The target was bacterial peptide deformylase.

Target sequence: MAILAISKLGNPILRQKAVPLTPAEIKKASFQQLIDDMFETMYDEPGIGLAAPQVGRSQQLVVMDCPGEGGFPKTVLINPTIQFYGPEQVEGWEGCLSVDGLRGKVTRPSTVRVTGLDRNAKPFDFEASGLYAVCIQHELDHLIGKLFIDRMTDFSTLTQMDEFQKYWQKEPASVI

Starting nanobody, numbered sequentially along the chain: EVQLVESGGGLVQAGGSLRLSCVASGIDVKKHVMAWYRQPPGNERDWVATIIRDFFYYADSVKGRFTVSRDNAKNTLYLQMNSLEPEDTATYYCWDLKNRIWGQGTLVTVSS

Structure prediction before any mutation:
């Protein structure tokens, strides 16, 4: 398994609309290897979510994993679509492997219903809430060329990591 | 070979405090998603807290009472437990997400 390079803010791939995959493309050994490499890359950074554009692949693939009751299971999302946004909002600190060293507060729906294909090209349809819902929205934004900084409404919260650690770290966090 | 070794458990009165340590070898803890879990007697393991880089996540049952920290020079995770309640009695484990590895655990007993 390989550790893949992370595309950083300013790389045009982060602003492109990613290409959906056919079941035949998903089943190729090279694509299954990409999924495994993306998990290894995510764990090595570390992070709890990673989208294919962040590793230089303009494809509709997301990997996610966060242990604990407040987290979510190991998840692969291919060709994902949010079908429903819940009415309740949640605010939290976000960071991104592609927006290195920066943090910011983002407000997002706290519940989503999402559909797509798993790594075996089988359809899924489930509702997520809390951190799971926030992370899904964060990662799916990468598939349409959006970053968490695009979702911020109060730019006074844009913060360098060292200052975040000094003053804000005890507040609830959402995604990295 | 990756190993996680918890310590610092013991007997403490309700309202007291303890600090648990998880010393890691074979990994660099700052480069991993690390977590604390606990297993109350006769029950399944419950999630307590997760540390990812500079973000900390806590179970609702421990928010405001427990704090996770990391000493990168000592390759050690800490769990500071304050305002302990009898319901906090459990064996406490640290966990490395990447390697799916548990430590051996350290027993905390909180008496009323």
């Amino acid at each position: 398994m390989a550790i893949l390079a992370i595309s950083k803010l300013g790389n045009p791939i982060l602003r492109q609309k990613a290409v959906p995959l056919t079941p035949a493309e998903i089943k190729k050994a090279s694509f299954q290897q990409l999924i495994d490499d993306m998990f290894e890359t995510m764990y090595d950074e570390p992070g709890i979510g990673l989208a294919a554009p962040q590793v230089g692949r303009s494809q509709q693939l997301v990997v996610m994993d966060c242990p604990g009751e407040g987290g979510f299971p190991k998840t692969v999302l291919i060709n994902p679509t949010i079908q429903f946004y819940g009415p309740e909002q949640v605010e939290g600190w976000e960071g991104c492997l592609s927006v290195d060293g920066l943090r910011g507060k983002v407000t997002r729906p706290s519940t989503v219903r999402v559909t797509g294909l798993d790594r075996n090209a089988k359809p899924f349809d489930f509702e997520a809430s809390g951190l799971y819902a926030v992370c899904i929205q964060h990662e799916l934004d990468h598939l349409i060329g959006k970053l968490f900084i695009d979702r911020m409404t109060d730019f006074s919260t844009l913060t360098q990591m060292d200052e975040f650690q000094k003053y804000w770290q005890k507040e609830p966090a959402s995604v990295i | 070979e990756v190993q996680l070794v918890e310590s610092g458990g013991g007997l403490v009165q309700a309202g007291g405090s303890l600090r648990l340590s998880c010393v890691a070898s074979g990994i660099d803890v700052k480069k991993h998603v690390m977590a604390w879990y606990r297993q109350p007697p006769g029950n399944e393991r419950d999630w307590v807290a997760t540390i990812i880089r500079d973000f900390f996540y806590y179970a609702d049952s421990v928010k405001g009472r427990f704090t996770v920290s990391r000493d990168n020079a000592k390759n050690t995770l800490y769990l500071q437990m304050n305002s302990l309640e009898p319901e906090d009695t459990a064996t406490y484990y640290c966990w490395d997400l990447k390697n799916r590895i548990w430590g051996q655990g350290t027993l905390v007993t909180v008496s009323s």

All structures and effects described here were computed by a predictive model, and binding was never measured.

The first mutant combined p.Asp54Arg in the binder's CDR2 with p.Lys98Ile in CDR3. Asp54 had formed a salt bridge with target Arg103, rested against Met161, Phe164 and Gln165, and made a backbone hydrogen bond to Gln169. Lys98 had paired with target Asp44 and leaned on Tyr43. The combination was predicted to be severely damaging, and the starting design remained the running best. No reliable pose emerged, but losing both charge pairs was a plausible cause.

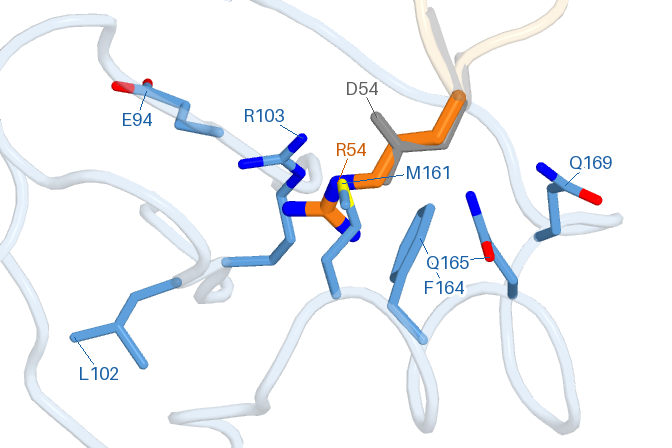
The p.Asp54Arg mutant laid onto the earlier pose, with the old side chain gray, the new one orange, and target residues including Arg103 and Phe164 blue. Throughout, dashed lines are the polar contacts of just the one model drawn; only those that persist from model to model count as bonds in the text.

In p.Lys98Tyr, a neutral ring replaced the lysine that met target Tyr43 and Asp44. This was predicted to be damaging and was dropped. The complex could not be modelled with confidence, though tyrosine's inability to form a salt bridge offered an explanation.

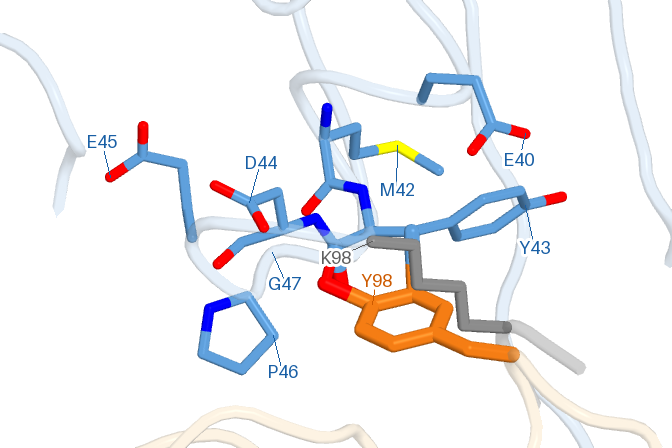
The p.Lys98Tyr site beside target Glu40, Tyr43 and Asp44.

Next, p.Asp54Trp put a bulky indole in place of the acidic partner of target Arg103. Predicted to be strongly damaging, it was discarded. Its placement was uncertain, and either lost charge or added bulk could have been responsible.

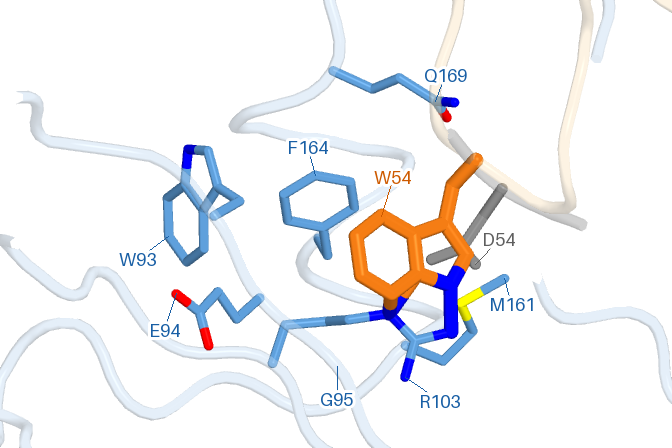
The p.Asp54Trp site with target Arg103, Met161 and Phe164.

The mutation p.Arg100Met removed a CDR3 arginine that hydrogen-bonded to target Tyr43 and paired with Asp65, close to the like charge of Lys74. It was predicted to be damaging, so arginine stayed. No dependable structure resulted, but the two polar bonds probably outweighed any repulsion.

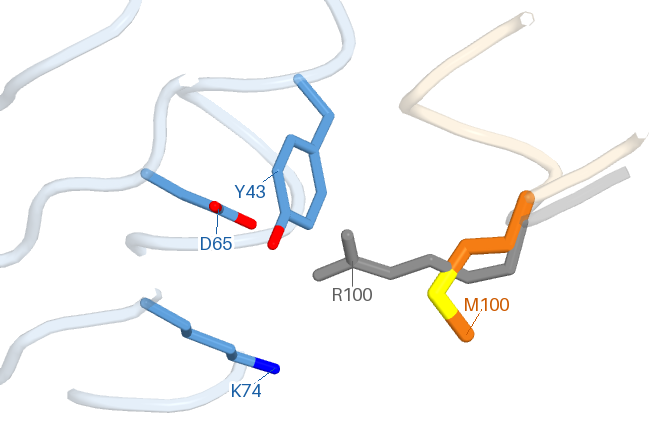
Target Tyr43, Asp65 and Lys74 around p.Arg100Met.

With p.Phe56Leu, a smaller aliphatic side chain replaced a CDR2 ring lying against target Gln169. The mutant was predicted to be advantageous and became the running best. Leucine touched the same residue, so the ring seemed dispensable, although the contacts did not explain the gain.

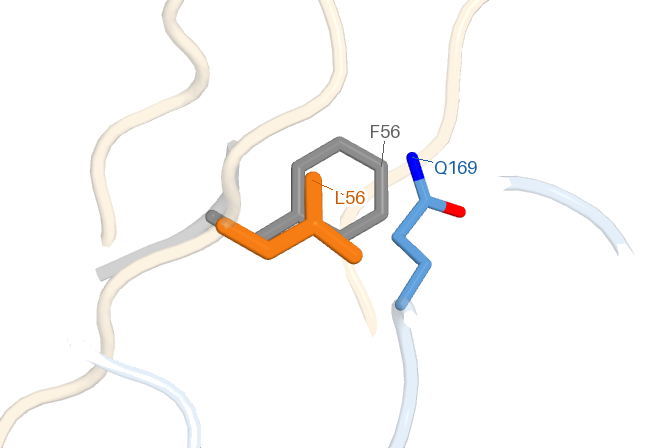
The p.Phe56Leu site next to target Gln169.

The mutation p.Lys98Met kept a long, flexible chain at target Tyr43 but removed the charge facing Asp44. A severely damaging effect was predicted, and lysine was retained. Methionine still touched Tyr43, but the salt bridge was gone, and binder Arg100 also lost its bonds to target Tyr43 and Asp65. The charge at position 98 may therefore have steadied neighbouring CDR3 contacts.

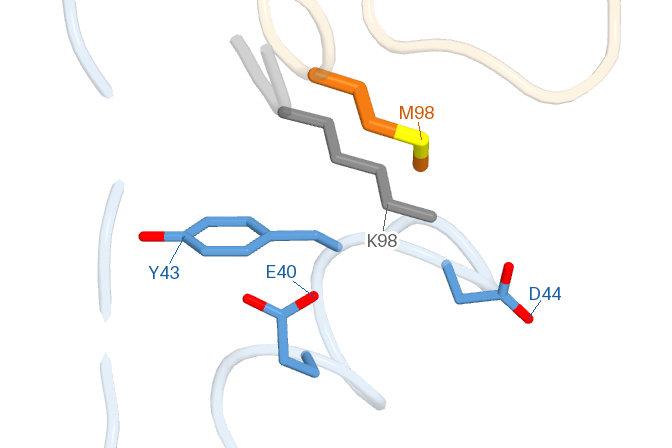
Target Glu40, Tyr43 and Asp44 near p.Lys98Met.

In p.Phe55Met, the binder gave up a CDR2 ring nestled among target Trp93, Glu94, Gly95, Arg103, Phe164 and Ile176. The change was predicted to be damaging and was not kept. Methionine reached only Trp93 and Phe164, suggesting that a broad, flat ring filled this pocket better than a slender chain.

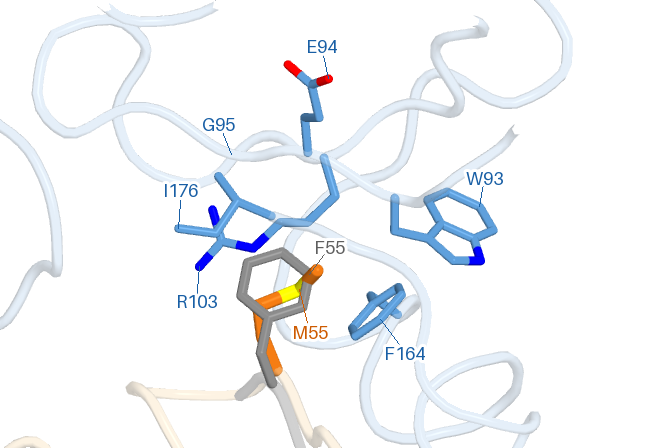
The p.Phe55Met site among target Trp93, Arg103, Phe164 and Ile176.

A double mutant joined p.Lys30Arg, at a CDR1 residue that grazed target Pro46, to p.Asp54Gln, at the partner of target Arg103. It was predicted to be highly damaging and was set aside. Arg30 remained peripheral, Gln54 made a hydrogen bond in place of the salt bridge, and binder Val33 lost contact with target Pro67. Neutralizing position 54 seemed the likelier cause, though neither mutation was tested alone.

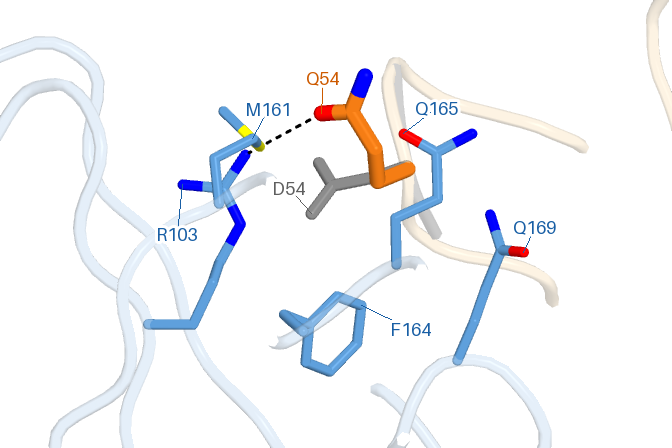
The p.Asp54Gln site with target Arg103, Gln165 and Gln169.

Together, p.Phe55Thr and p.Arg100Val shortened the residue in the target's Trp93 and Phe164 pocket and the one bonded to its Tyr43 and Asp65. The pair was predicted to be severely damaging and went no further. No convincing pose was found; presumably these small, branched side chains could neither fill the pocket nor replace the salt bridge.

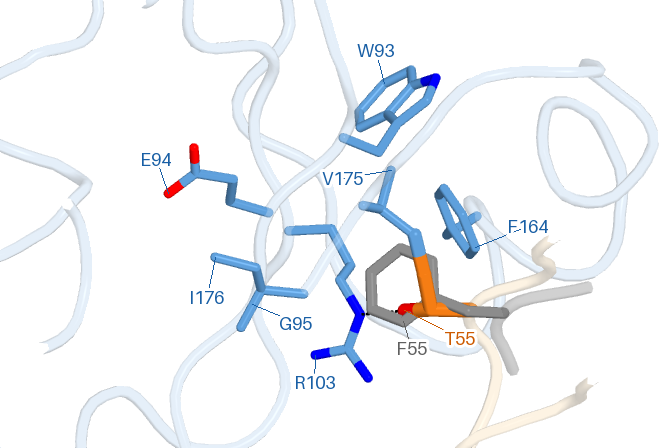
Target Trp93, Arg103 and Phe164 around p.Phe55Thr.

Two lysines became arginines in p.Lys31Arg and p.Lys98Arg. Lys31 in CDR1 had only brushed target Tyr43, Asp44 and Pro46, whereas Lys98 already paired with Asp44. This mutant, predicted to be advantageous, took over as the running best. Arg31 formed a salt bridge with target Asp44 and hydrogen-bonded to its backbone, while Arg98 paired with both Glu40 and Asp44 and lay against Tyr43. Broad guanidinium groups probably suited this acidic helix, but the comparison did not separate their contributions.

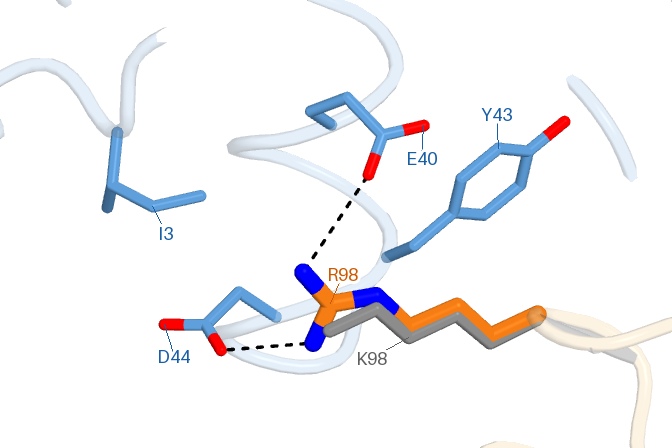
The p.Lys98Arg site with target Glu40, Tyr43 and Asp44.

The mutation p.Asp54Glu lengthened the acid facing target Arg103 by one methylene. It was predicted to be damaging, and aspartate stayed. Glutamate preserved the local contacts, salt bridge included, but binder Thr50 parted from target Pro67, and binder Phe55 from target Gly95. Accommodating the longer chain may have shifted CDR2.

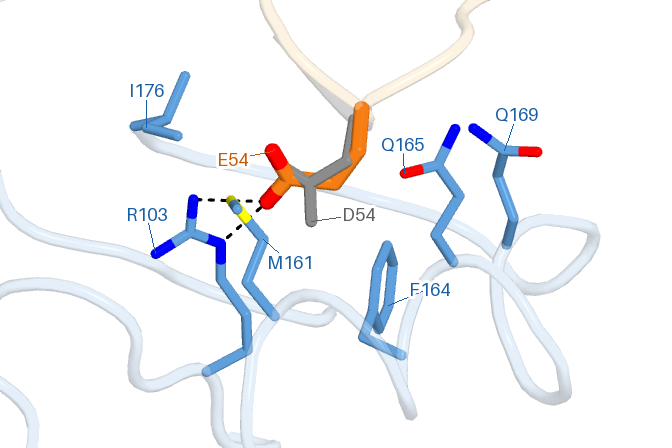
Target Arg103, Met161 and Phe164 beside p.Asp54Glu.

Another mutant carried p.Arg53Tyr and p.Phe55Tyr. Arg53 had paired with target Glu45, hydrogen-bonded to the backbone of Glu45 and Pro46, and touched Pro46 and Ile176, while Phe55 occupied the pocket by target Trp93. The result was predicted to be strongly damaging, and both were rejected. With no trustworthy pose, the loss of arginine's bonds and the burial of a hydroxyl were only candidate explanations.

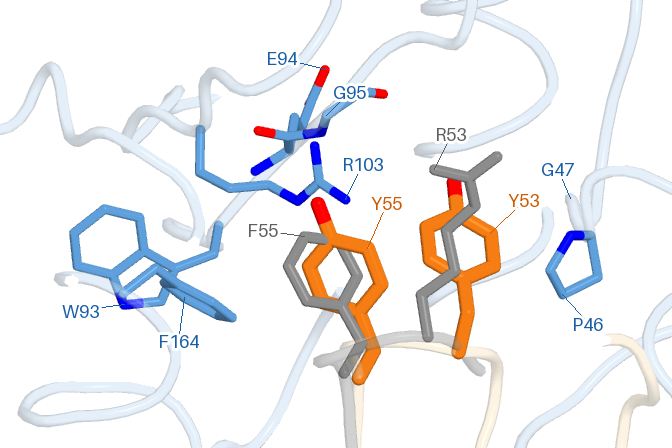
The p.Arg53Tyr and p.Phe55Tyr sites with target Pro46, Trp93 and Phe164.

In CDR1, p.His32Asn altered a residue that scarcely reached target Pro46. A damaging effect was predicted, leaving the running best unchanged. Asparagine skimmed target Tyr43 and Pro46, while binder Tyr37 lost its hydrogen bond to the target's Gly68 backbone. Binder Thr50 and Phe55 also lost contact with target Pro67 and Gly95, respectively, which suggested an indirect effect on how the nanobody sat.

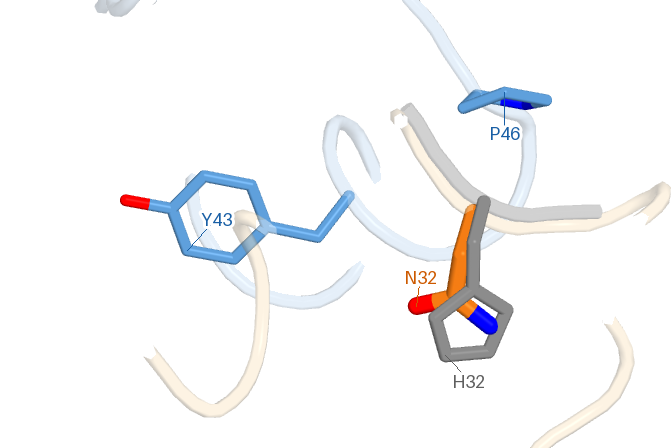
The p.His32Asn site near target Tyr43 and Pro46.

The pair p.Val33Leu and p.Phe55Tyr enlarged a valine set against target Pro46 and Pro67 and the ring beside target Trp93 and Phe164. Predicted to be severely damaging, it was abandoned. The binding mode was unresolved, and crowding at either site was possible. Tyr55 had now appeared in two poor mutants, but never alone.

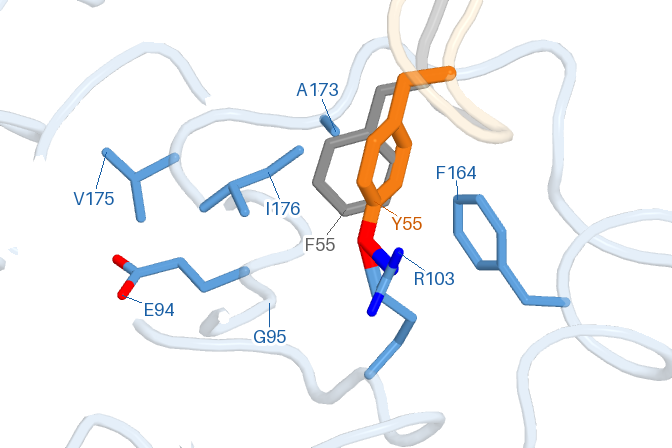
Target Gly95, Arg103, Phe164 and Ile176 around p.Phe55Tyr.

With p.His32Leu, the histidine at the fringe of target Pro46 became nonpolar. This was predicted to be advantageous and was carried forward. Leucine made the same glancing contact, so the interface gave no explanation. Better packing within CDR1 was one possibility, consistent with the poorer showing of polar asparagine.

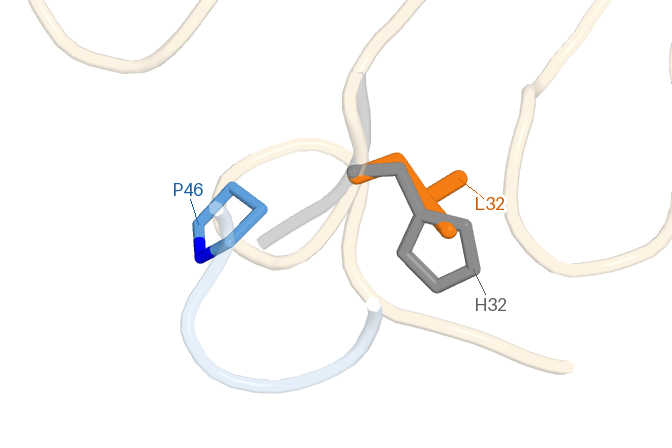
The p.His32Leu site beside target Pro46.

The reversion p.Arg31Lys, at a residue bonded to target Asp44, came with p.Ile52Ala, which trimmed a CDR2 side chain resting on target Ile48. The mutant was predicted to be advantageous and became the running best. Lys31 lost the bonds to Asp44, and Ala52 only grazed target Ile48 and Ile176. These sparser contacts did not account for the gain, although a smaller residue may have let CDR2 settle more easily.

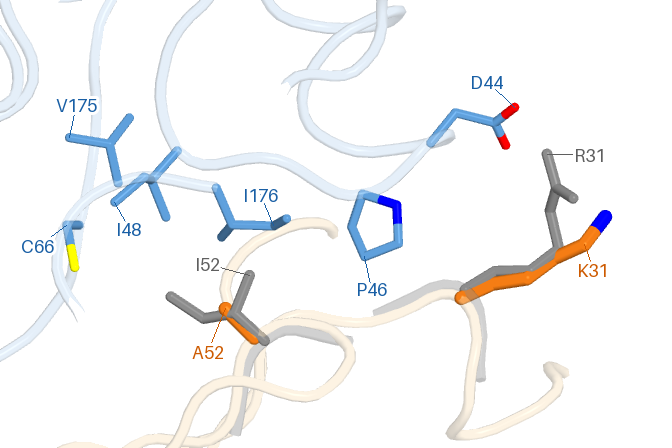
The p.Arg31Lys and p.Ile52Ala sites with target Asp44, Pro46, Ile48 and Ile176.

The mutations p.Ala35Met and p.Leu97Ile changed two residues touching target Pro67, with Leu97 also meeting Tyr43 and Asp65. They were predicted to be highly damaging and were not adopted. The binder took a different pose, in which Met35 skirted the target loop from Cys66 to Gly71 and Ile97 lay against Cys66 and Pro67. Extra length or altered branching may have spoiled the close fit.

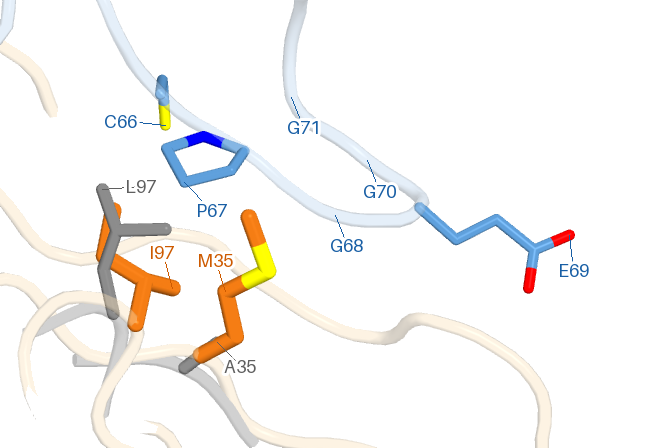
The p.Ala35Met and p.Leu97Ile sites along target Cys66 to Gly71, with the old binder laid onto the new pose.

The overall best design carried p.His32Leu, p.Ile52Ala, p.Phe56Leu and p.Lys98Arg, a set predicted to be strongly advantageous relative to the start.

Final sequence: EVQLVESGGGLVQAGGSLRLSCVASGIDVKKLVMAWYRQPPGNERDWVATIARDFLYYADSVKGRFTVSRDNAKNTLYLQMNSLEPEDTATYYCWDLRNRIWGQGTLVTVSS

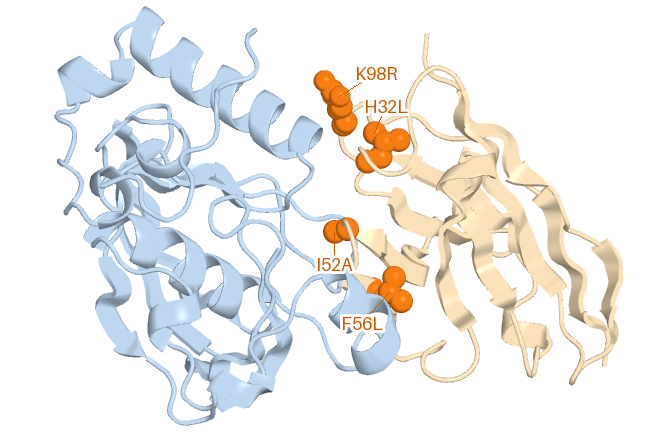
The final complex, with the target pale blue, the binder pale orange and the side chains that differ from the start as orange spheres.

Against this target, the predictions favored matched charges around closely fitted nonpolar contacts. In CDR2, that meant a short acid at position 54 for target Arg103 and phenylalanine at 55 for the pocket lined by target Trp93 and Phe164, flanked by binder Arg53 at target Glu45 and binder Tyr57 at the target's Ser174 backbone. In CDR3, it meant positive side chains at 98 and 100, both arginine in the best design, facing target Asp44 and Asp65. Binder Val33, Ala35, Trp95 and Leu97 enclosed target Pro67, while framework Tyr37 and Trp47 held the adjoining target loop.

Gains came mostly at lightly engaged binder positions, with leucine at 32 and 56 and, alongside the return to Lys31, alanine at 52. The predictions disfavored neutralizing the salt bridges, lengthening the acid at 54, replacing the ring at 55 and placing asparagine at 32. On the weaker evidence of double mutants, they also disfavored adding bulk beside target Pro67.